Researcher: The target is a Micrococcaceae protein, Activator of Hsp90 ATPase homologue 1/2-like C-terminal domain-containing protein, or possibly one domain of it. The binder is a 73-residue minibinder.

Target sequence: MDVIFSHAAPSEDDDRGGEGLPAHIHSVLVPVHADQAFEGFTDYLHLWWPLGVYSHFGSGSHISFSQGQMIEESEDGDQHLWGEIIDFEMSQRIVINFSLGMESAPSTRLEFTFAEAGTGTEVGLRHEGWARGSAGKAQYERYERWGEVIEYYARFMGAQL

Starting binder: MSLEEYEKEAKELLKEILPDVKYKVEPLQMGNFLPFKFFIDEDTRVDVIFLGDKMYIVIYRDGKQYFLVKKRR

Structure prediction before any mutation:
């Protein structure tokens, strides 16, 4: 079966689905050094994560990294696995095999980077690895709100946006 | 409230939770919140975090997190 290549608008690349779609890419500048930016991101995730944007349980739940996993826990102790850390470099990078707990969807690659930028840190987000076909297009569209998420993080860390 | 007053409050809370435990404390202002980290041993840390009118207590043990919330005032 031939792979169909298209030069049309992004919506016309859907016969290759998400494989041909670009990564979601965002960055913010936070006014702390990389070790603090990384710690605020990882150790204090539960304080800044916007549950109204991405959440399985909604209000009252906690998102955290626990034993190499990204997990949402409800007030009643129910757990919903969002992803697993697959690569890690302290104060520089974390890579997550990420599904947001959507068991029917294949996992994607979510990467956060932390790079010193003067007296602050540039915190970058790259989300990619969409499935083929309509499933990958759905993944791409589902994760269009990362800009909102990273802005909550940035404000929590003291950035003025 | 001064950093010293926050640290005293955090130590009092830790003593209530874990009496007679040796620790090293590292206060560090981070963005819009103030965590006090109590390093208990290689596998155990307790954070007391002041954010707004609340204290968040997080126990990190063996890669796992346990959450408590208390109202400060």
């Amino acid at each position: 079966m031939d792979v169909i290549f298209s030069h049309a608008a992004p919506s016309e690349d859907d016969d290759r689905g998400g494989e041909g779609l670009p990564a979601h890419i965002h960055s913010v500048l936070v006014p702390v050094h990389a070790d603090q930016a990384f710690e605020g991101f990882t150790d204090y995730l539960h304080l800044w994560w916007p549950l109204g944007v991405y959440s399985h349980f909604g209000s009252g739940s906690h998102i955290s990294f626990s034993q190499g996993q990204m997990i949402e826990e409800s007030e009643d102790g129910d757990q919903h696995l969002w992803g697993e850390i697959i690569d890690f470099e302290m104060s520089q990078r974390i890579v997550i095999n990420f599904s947001l707990g959507m068991e029917s969807a294949p996992s994607t690659r979510l990467e956060f980077t932390f790079a010193e930028a003067g007296t602050g840190t540039e915190v970058g987000l790259r989300h990619e690895g969409w499935a083929r076909g309509s499933a990958g297009k759905a993944q791409y569209e589902r994760y269009e709100r990362w800009g909102e998420v990273i802005e909550y993080y940035a404000r929590f860390m003291g950035a003025q946006l | 409230m001064s950093l010293e007053e926050y640290e005293k409050e955090a130590k009092e809370l830790l003593k209530e939770i874990l009496p007679d435990v040796k620790y090293k404390v590292e206060p560090l202002q981070m963005g819009n919140f103030l965590p006090f980290k109590f390093f208990i041993d290689e596998d155990t840390r307790v954070d007391v975090i002041f954010l707004g009118d609340k204290m968040y207590i997080v126990i990190y043990r063996d890669g796992k997190q346990y959450f408590l919330v208390k109202k400060r005032r």

Which part of the target are we looking at?

Modeller: The site combines helical residues between Gln36 and Leu47 and from Arg155 to Met157, a strand carrying His62, Ser64, Phe65 and Ser66, and neighbouring loops. All structures and outcomes here are computed predictions, plausible but untested by experiment. Each mutant is compared with the parent, meaning the best design so far. The first parent is the starting binder, which cannot be placed reliably on the target.

Researcher: What does Phe33Glu do, in the binder's second strand?

Modeller: It underperforms in silico and is dropped. An aromatic ring gives way to a carboxylate, but neither version has a dependable position on the target, so contacts cannot explain the result.

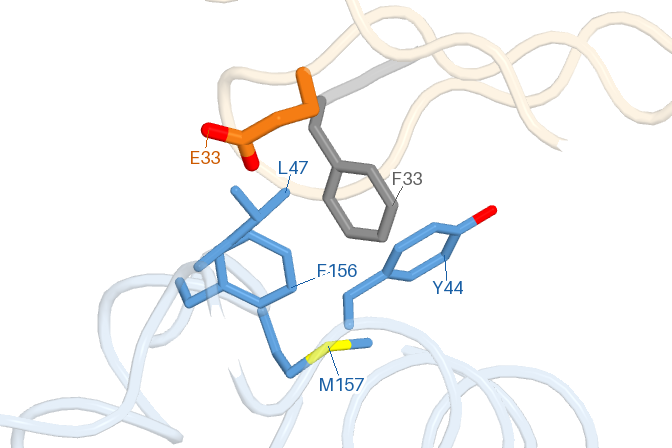
Phe33Glu, with the old side chain in gray, the new one in orange, and target Tyr44, Leu47, Phe156 and Met157 in blue. These views use one predicted model apiece and draw its polar contacts as dashes; a bond that most other predictions lack is treated as absent in the text.

Researcher: And Ile49Lys, in the third strand?

Modeller: That is predicted to diminish binding, so isoleucine stays. Placement is uncertain before and after. Putting a charge where a hydrophobic side chain was may be costly, though this is an inference from chemistry alone.

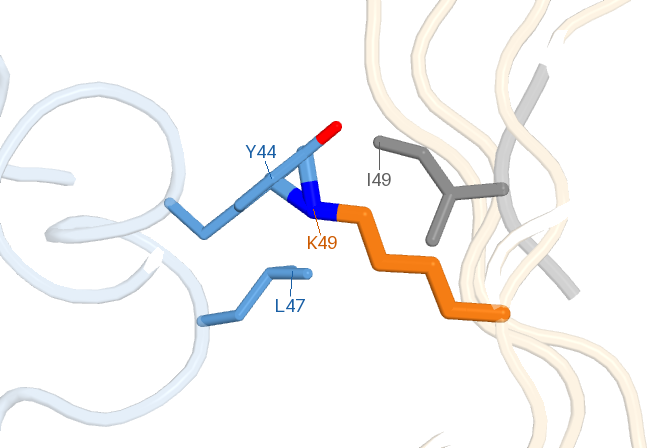
Ile49Lys, shown with target Tyr44 and Leu47.

Researcher: What about Asp47Val in the same strand?

Modeller: The mutant underperforms the parent in silico and is set aside. Valine generally suits a strand, yet removing the acid this way leaves the binder's placement unresolved, with no trustworthy contacts to compare.

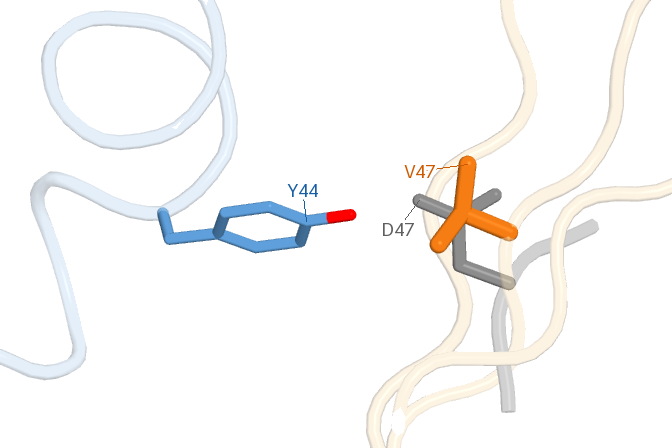
Asp47Val, shown with target Tyr44.

Researcher: How does the loop substitution Asp62Thr fare?

Modeller: Predicted binding is essentially unchanged, and the parent stays. The binder has no clear docking position with either the acid or the neutral hydroxyl group.

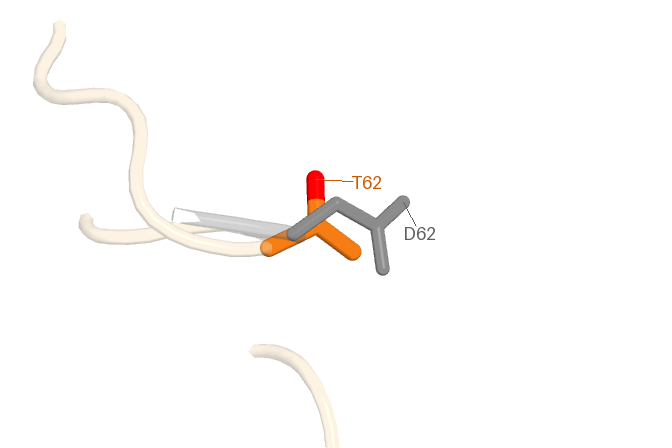
Asp62Thr, with no target residue near enough to be drawn.

Researcher: What happens with Pro35Ala, in the second strand?

Modeller: It is predicted to boost binding greatly, and this mutant becomes the parent. The binder now takes a defined position, with Ala35 just brushing target Tyr44. So light a contact hardly accounts for the gain. Proline lacks a backbone amide hydrogen and restricts backbone angles, so its removal probably lets the strand pair more regularly and present its neighbours to the target.

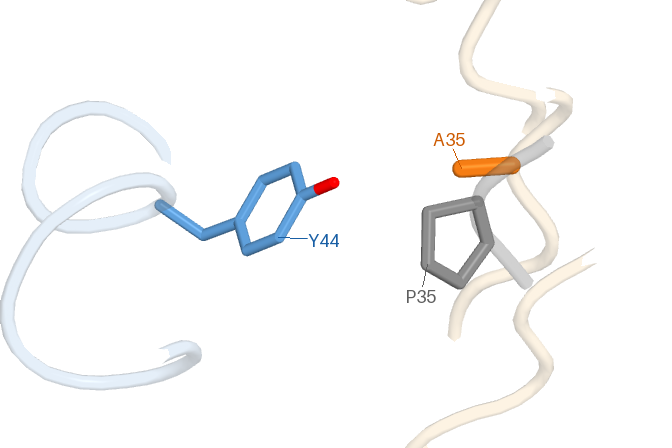
Pro35Ala beside target Tyr44.

Researcher: Suppose Leu28Gly in the first strand comes together with Asn32Glu and Asp62Asn in loops?

Modeller: The combination underperforms badly in silico, and none of it is kept. In the parent, binder Leu28 rests against target Tyr44, while Asn32 and Asp62 graze target Phe156 and Gln67, respectively. The mutant loses its defined placement. Glycine removes a packing side chain and may loosen the strand, but its effect cannot be separated from the two charge changes.

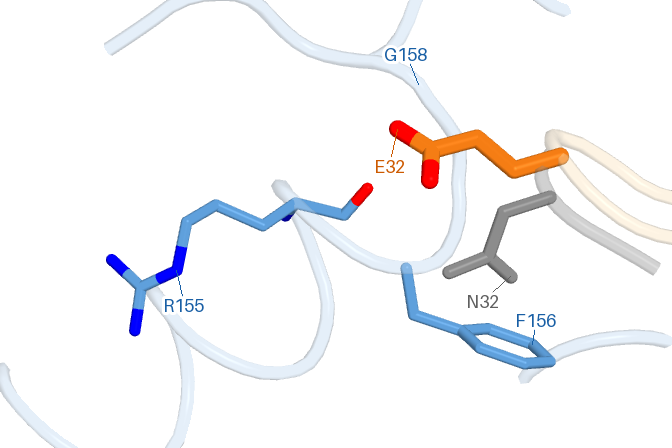
Asn32Glu, shown with target Arg155, Phe156 and Gly158.

Researcher: And Gln65Lys, in the fifth strand?

Modeller: This is predicted to diminish binding, so glutamine remains. Gln65 skims target Thr42, Asp43, His46 and Ser64 through Ser66. Lysine makes a hydrogen bond to the backbone of target Phe65, but binder Asp47 stops packing against target Tyr44, and binder Tyr60 loses its hydrogen bond to the backbone of target Asp43. Those losses seem to outweigh the local gain.

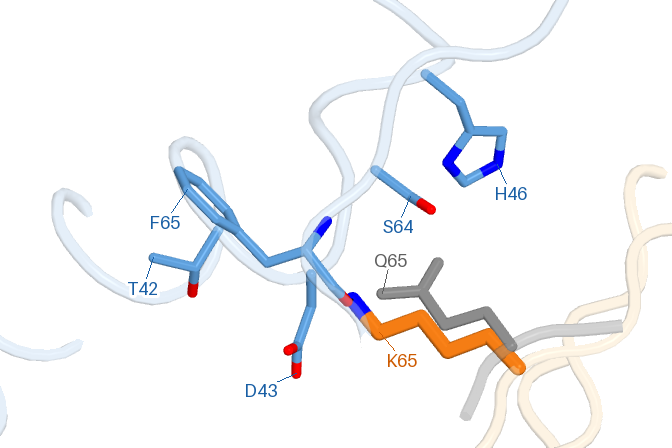
Gln65Lys with target Thr42, Asp43, His46, Ser64 and Phe65.

Researcher: What does Leu28Val do by itself?

Modeller: It underperforms by a wide margin in silico and is discarded. Leucine lies against target Tyr44, whereas valine keeps no consistent contact. Both are hydrophobic, so valine's shorter reach is a likely cause.

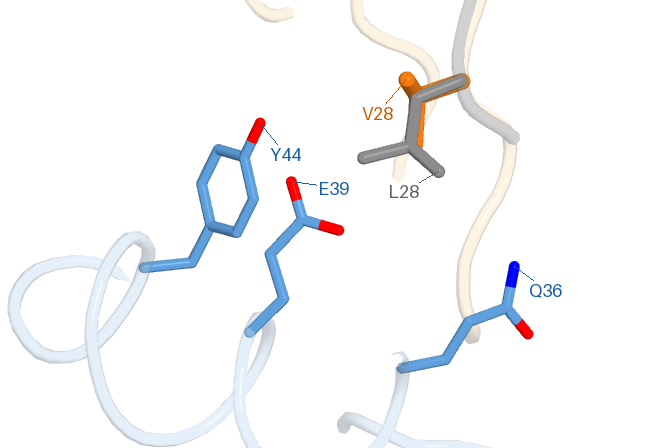
Leu28Val with target Gln36, Glu39 and Tyr44.

Researcher: How about Asp47Asn?

Modeller: It is predicted to diminish binding sharply, and aspartate is retained. In the parent, Asp47 both hydrogen-bonds to target Tyr44 and sits against it; with asparagine, the binder no longer docks reliably. The side chains are similar in size, which suggests that the carboxylate matters, perhaps as a stronger acceptor for the tyrosine hydroxyl.

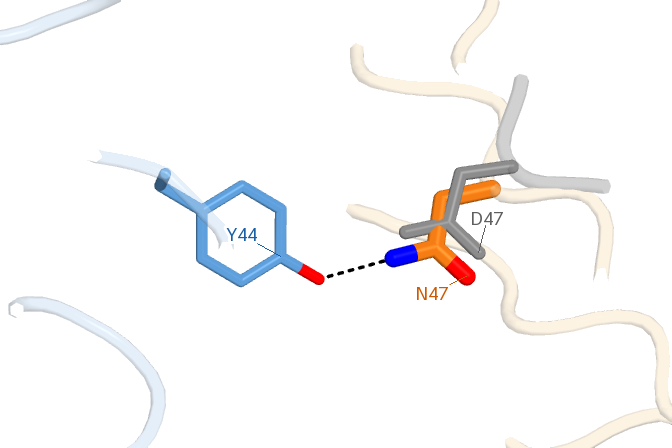
Asp47Asn beside target Tyr44.

Researcher: What comes of Lys37His, in the second strand?

Modeller: The mutant underperforms heavily in silico, so lysine stays. Lys37 forms a salt bridge with target Glu39. Histidine, shorter and mostly neutral, instead hydrogen-bonds to target Glu39 and Tyr44. Binder Leu28 and Asp47 both lose their packing against Tyr44, and Asp47 ends up near the similarly charged Glu39. A positive charge appears valuable among these acids.

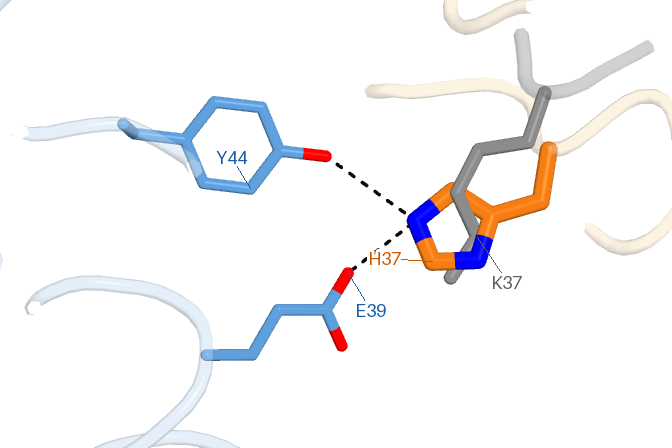
Lys37His with target Glu39 and Tyr44.

Researcher: And Tyr60Thr, in the fourth strand?

Modeller: That substitution is predicted to diminish binding and is not carried forward. Tyr60 leans on target Asp43 and hydrogen-bonds to its backbone. Threonine, probably too short, makes no lasting contact. Binder Gln65 picks up a hydrogen bond to that backbone, apparently without making up the loss.

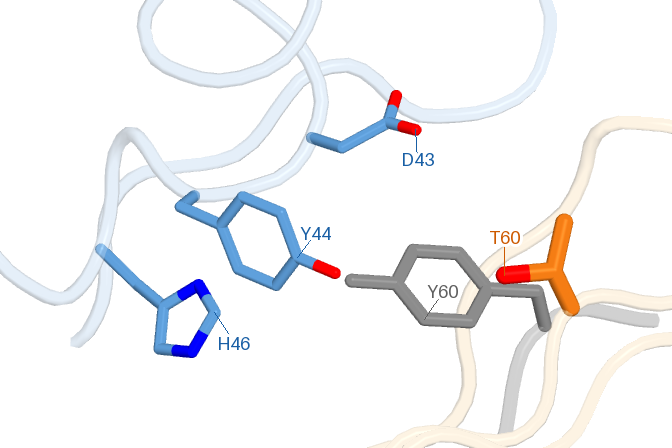
Tyr60Thr with target Asp43, Tyr44 and His46.

Researcher: Returning to the third strand, what about Asp47Met?

Modeller: In silico it underperforms severely, leaving the parent in place. Methionine offers hydrophobic surface but cannot mimic aspartate's hydrogen bond to target Tyr44, and the binder's position becomes uncertain. Together with valine and asparagine, it points to a preference for the carboxylate.

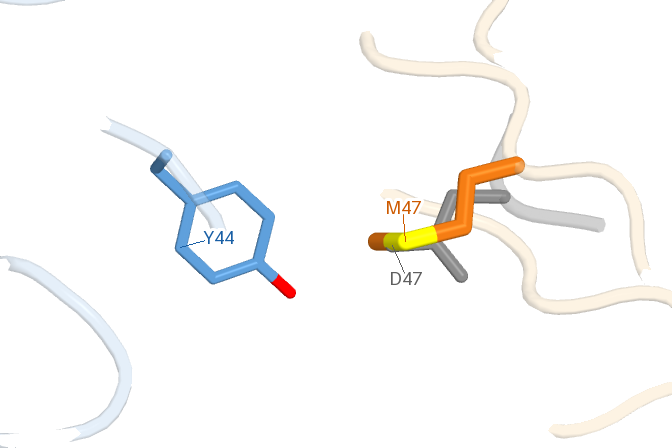
Asp47Met beside target Tyr44.

Researcher: How does Tyr60Ser compare with the parent?

Modeller: It is predicted to diminish binding greatly and is rejected. Tyrosine's contacts with target Asp43 give way to a complex with no settled arrangement. Serine keeps a hydroxyl, but presumably holds it too close to the binder's backbone to span the gap.

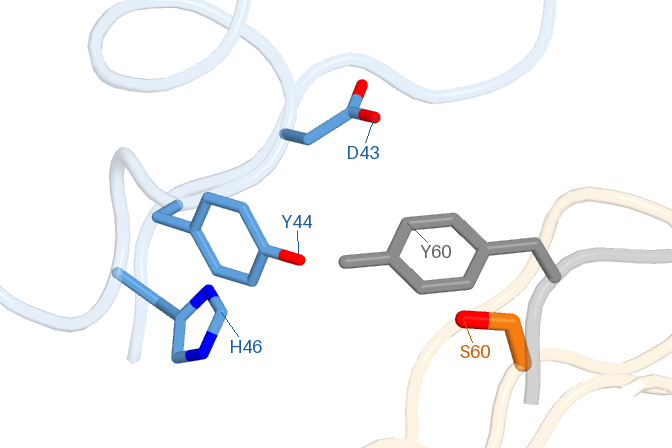
Tyr60Ser with target Asp43, Tyr44 and His46.

Researcher: And Tyr60Gln?

Modeller: This also underperforms strongly in silico, so the parent is unchanged. Glutamine is longer than serine and can donate a hydrogen bond, yet reliable docking is again lost. It may still lack the reach or the broad face that tyrosine offers target Asp43.

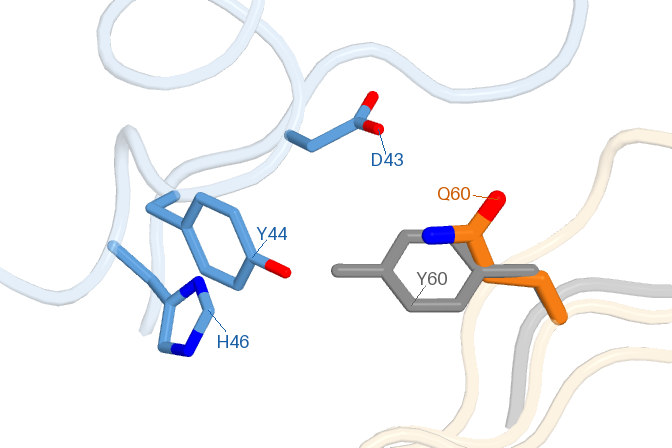
Tyr60Gln with target Asp43, Tyr44 and His46.

Researcher: What about Tyr60Arg?

Modeller: It outperforms the parent in silico and takes its place. Arginine preserves both the packing against target Asp43 and the hydrogen bond to its backbone, although binder Asp47 loses its packing against target Tyr44. Like tyrosine, arginine is long and ends in a flat group able to donate a hydrogen bond. Its positive charge may also suit this acidic patch.

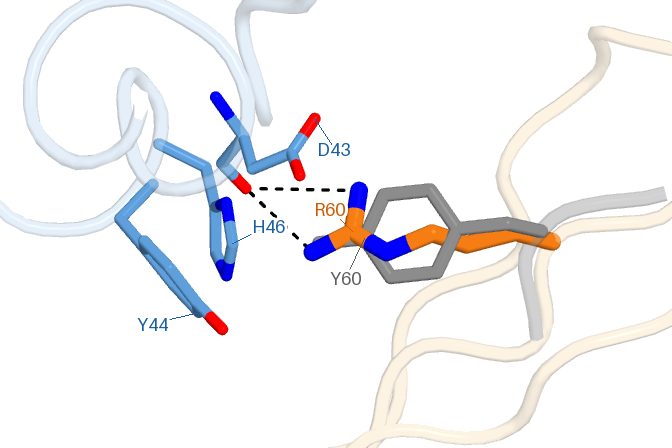
Tyr60Arg with target Asp43, Tyr44 and His46.

Researcher: With Arg60 in the binder, what does Gln65Lys do?

Modeller: Again it is predicted to diminish binding, and Gln65 is kept. Light contacts with target Ser64, Phe65 and Ser66 are replaced by a hydrogen bond to the Phe65 backbone. Meanwhile, binder Leu51 comes away from target Leu47, and binder Gly63 loses its backbone-to-backbone hydrogen bond with target Gln67. In both parents, lysine's bond seems to come at the expense of the fit elsewhere.

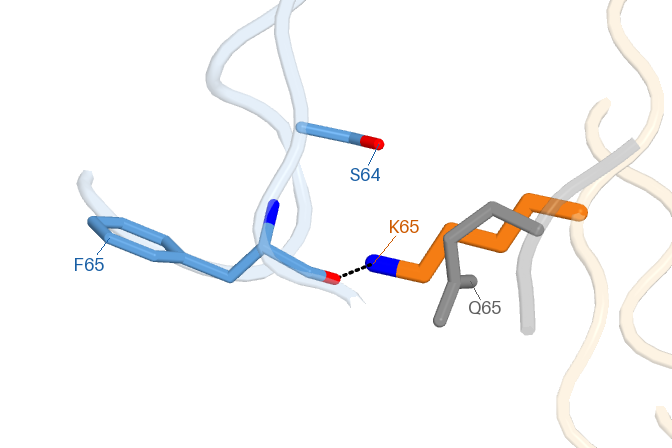
Gln65Lys with target Ser64 and Phe65.

Researcher: What is the result of combining Leu28Glu, Ala35Val and Tyr56His, in the first, second and fourth strands?

Modeller: Together they are predicted to boost binding, and all three enter the parent. Glu28 trades leucine's contact with target Tyr44 for a hydrogen bond to target Gln36, despite lying near the negative charge of target Glu39. Val35 nestles against Tyr44, which alanine only brushed. His56 rests on target Leu47, as tyrosine did.

Elsewhere, binder Gln29 gains a backbone hydrogen bond to target Gln36, and binder Asp47 regains its packing against Tyr44. Binder Met30, Leu51 and Val58 lose packing against target Met157, Leu47 and His46, respectively. Valine may cover Tyr44 in leucine's absence, but no single substitution can be credited.

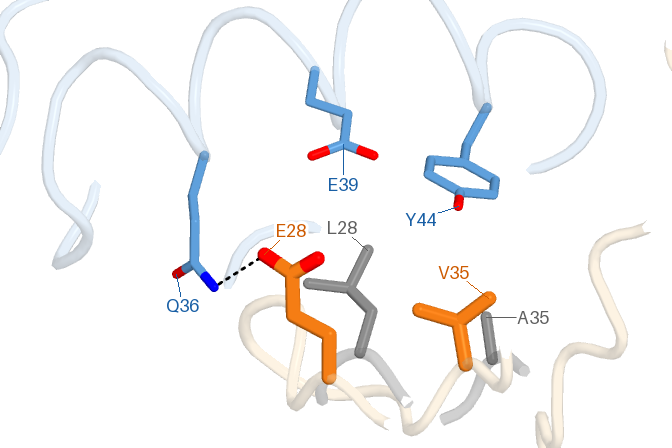
Leu28Glu and Ala35Val with target Gln36, Glu39 and Tyr44.

Researcher: And Lys37Arg?

Modeller: The mutant outperforms its parent in silico and is adopted. Arginine keeps lysine's salt bridge with target Glu39 and adds a hydrogen bond to target Tyr44. Histidine also bonded to both residues, so the advantage plausibly lies in doing so with a long, positively charged side chain. Binder Glu28 now also lies against target Gln36. There are apparent costs: binder Asp47 comes near the like charge of target Asp43, binder Arg45 loses its salt bridge with target Glu39, and binder Lys64 no longer rests on target Gln67.

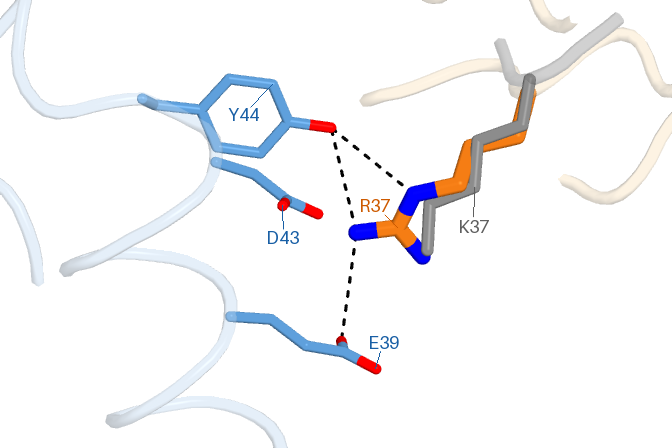
Lys37Arg with target Glu39, Asp43 and Tyr44.

Researcher: Which design is best overall?

Modeller: The one carrying Leu28Glu, Pro35Val by way of alanine, Lys37Arg, Tyr56His and Tyr60Arg. It far outperforms the starting binder in silico, and its interface is predicted with confidence.

Final binder: MSLEEYEKEAKELLKEILPDVKYKVEPEQMGNFLVFRFFIDEDTRVDVIFLGDKMHIVIRRDGKQYFLVKKRR

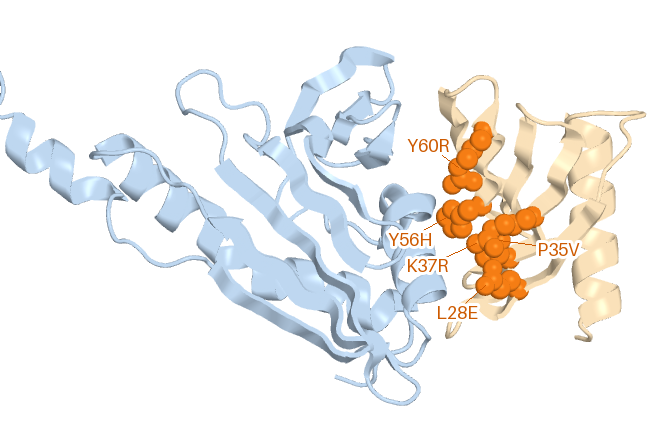
The whole final complex, with the target in pale blue, the binder in pale orange, and side chains that differ from the start as orange spheres.

Researcher: So what does this target want from a binder?

Modeller: The predictions favor a sheet that surrounds target Tyr44 with both nonpolar and polar partners. Binder Phe33, Val35 and Ile49 supply the nonpolar surface, with Phe33 also reaching target Phe156, and Ile49 joining binder His56 against target Leu47. Binder Asp47 and Arg37 supply hydrogen bonds to the tyrosine.

For the target's acids, they favor long, positive side chains: Arg37 pairs with Glu39, Arg45 pairs with Asp43, and Arg60 reaches the Asp43 backbone. Around that core, binder residues 28 to 30 meet target Gln36, binder Gln65 bonds to the backbone of target Phe65, and binder Phe67 lies against target His46 and His62. Several of these roles, including those of Arg45 and Phe67, rest on the modelled structure alone.

The predictions argue against proline at binder position 35, glutamate at 33, lysine at 49 or 65, histidine at 37, shorter side chains at 28 or 60, and replacing the carboxylate at 47. They favor a new hydrogen bond when the side chain making it also preserves the reach and charge that its part of the target appears to need.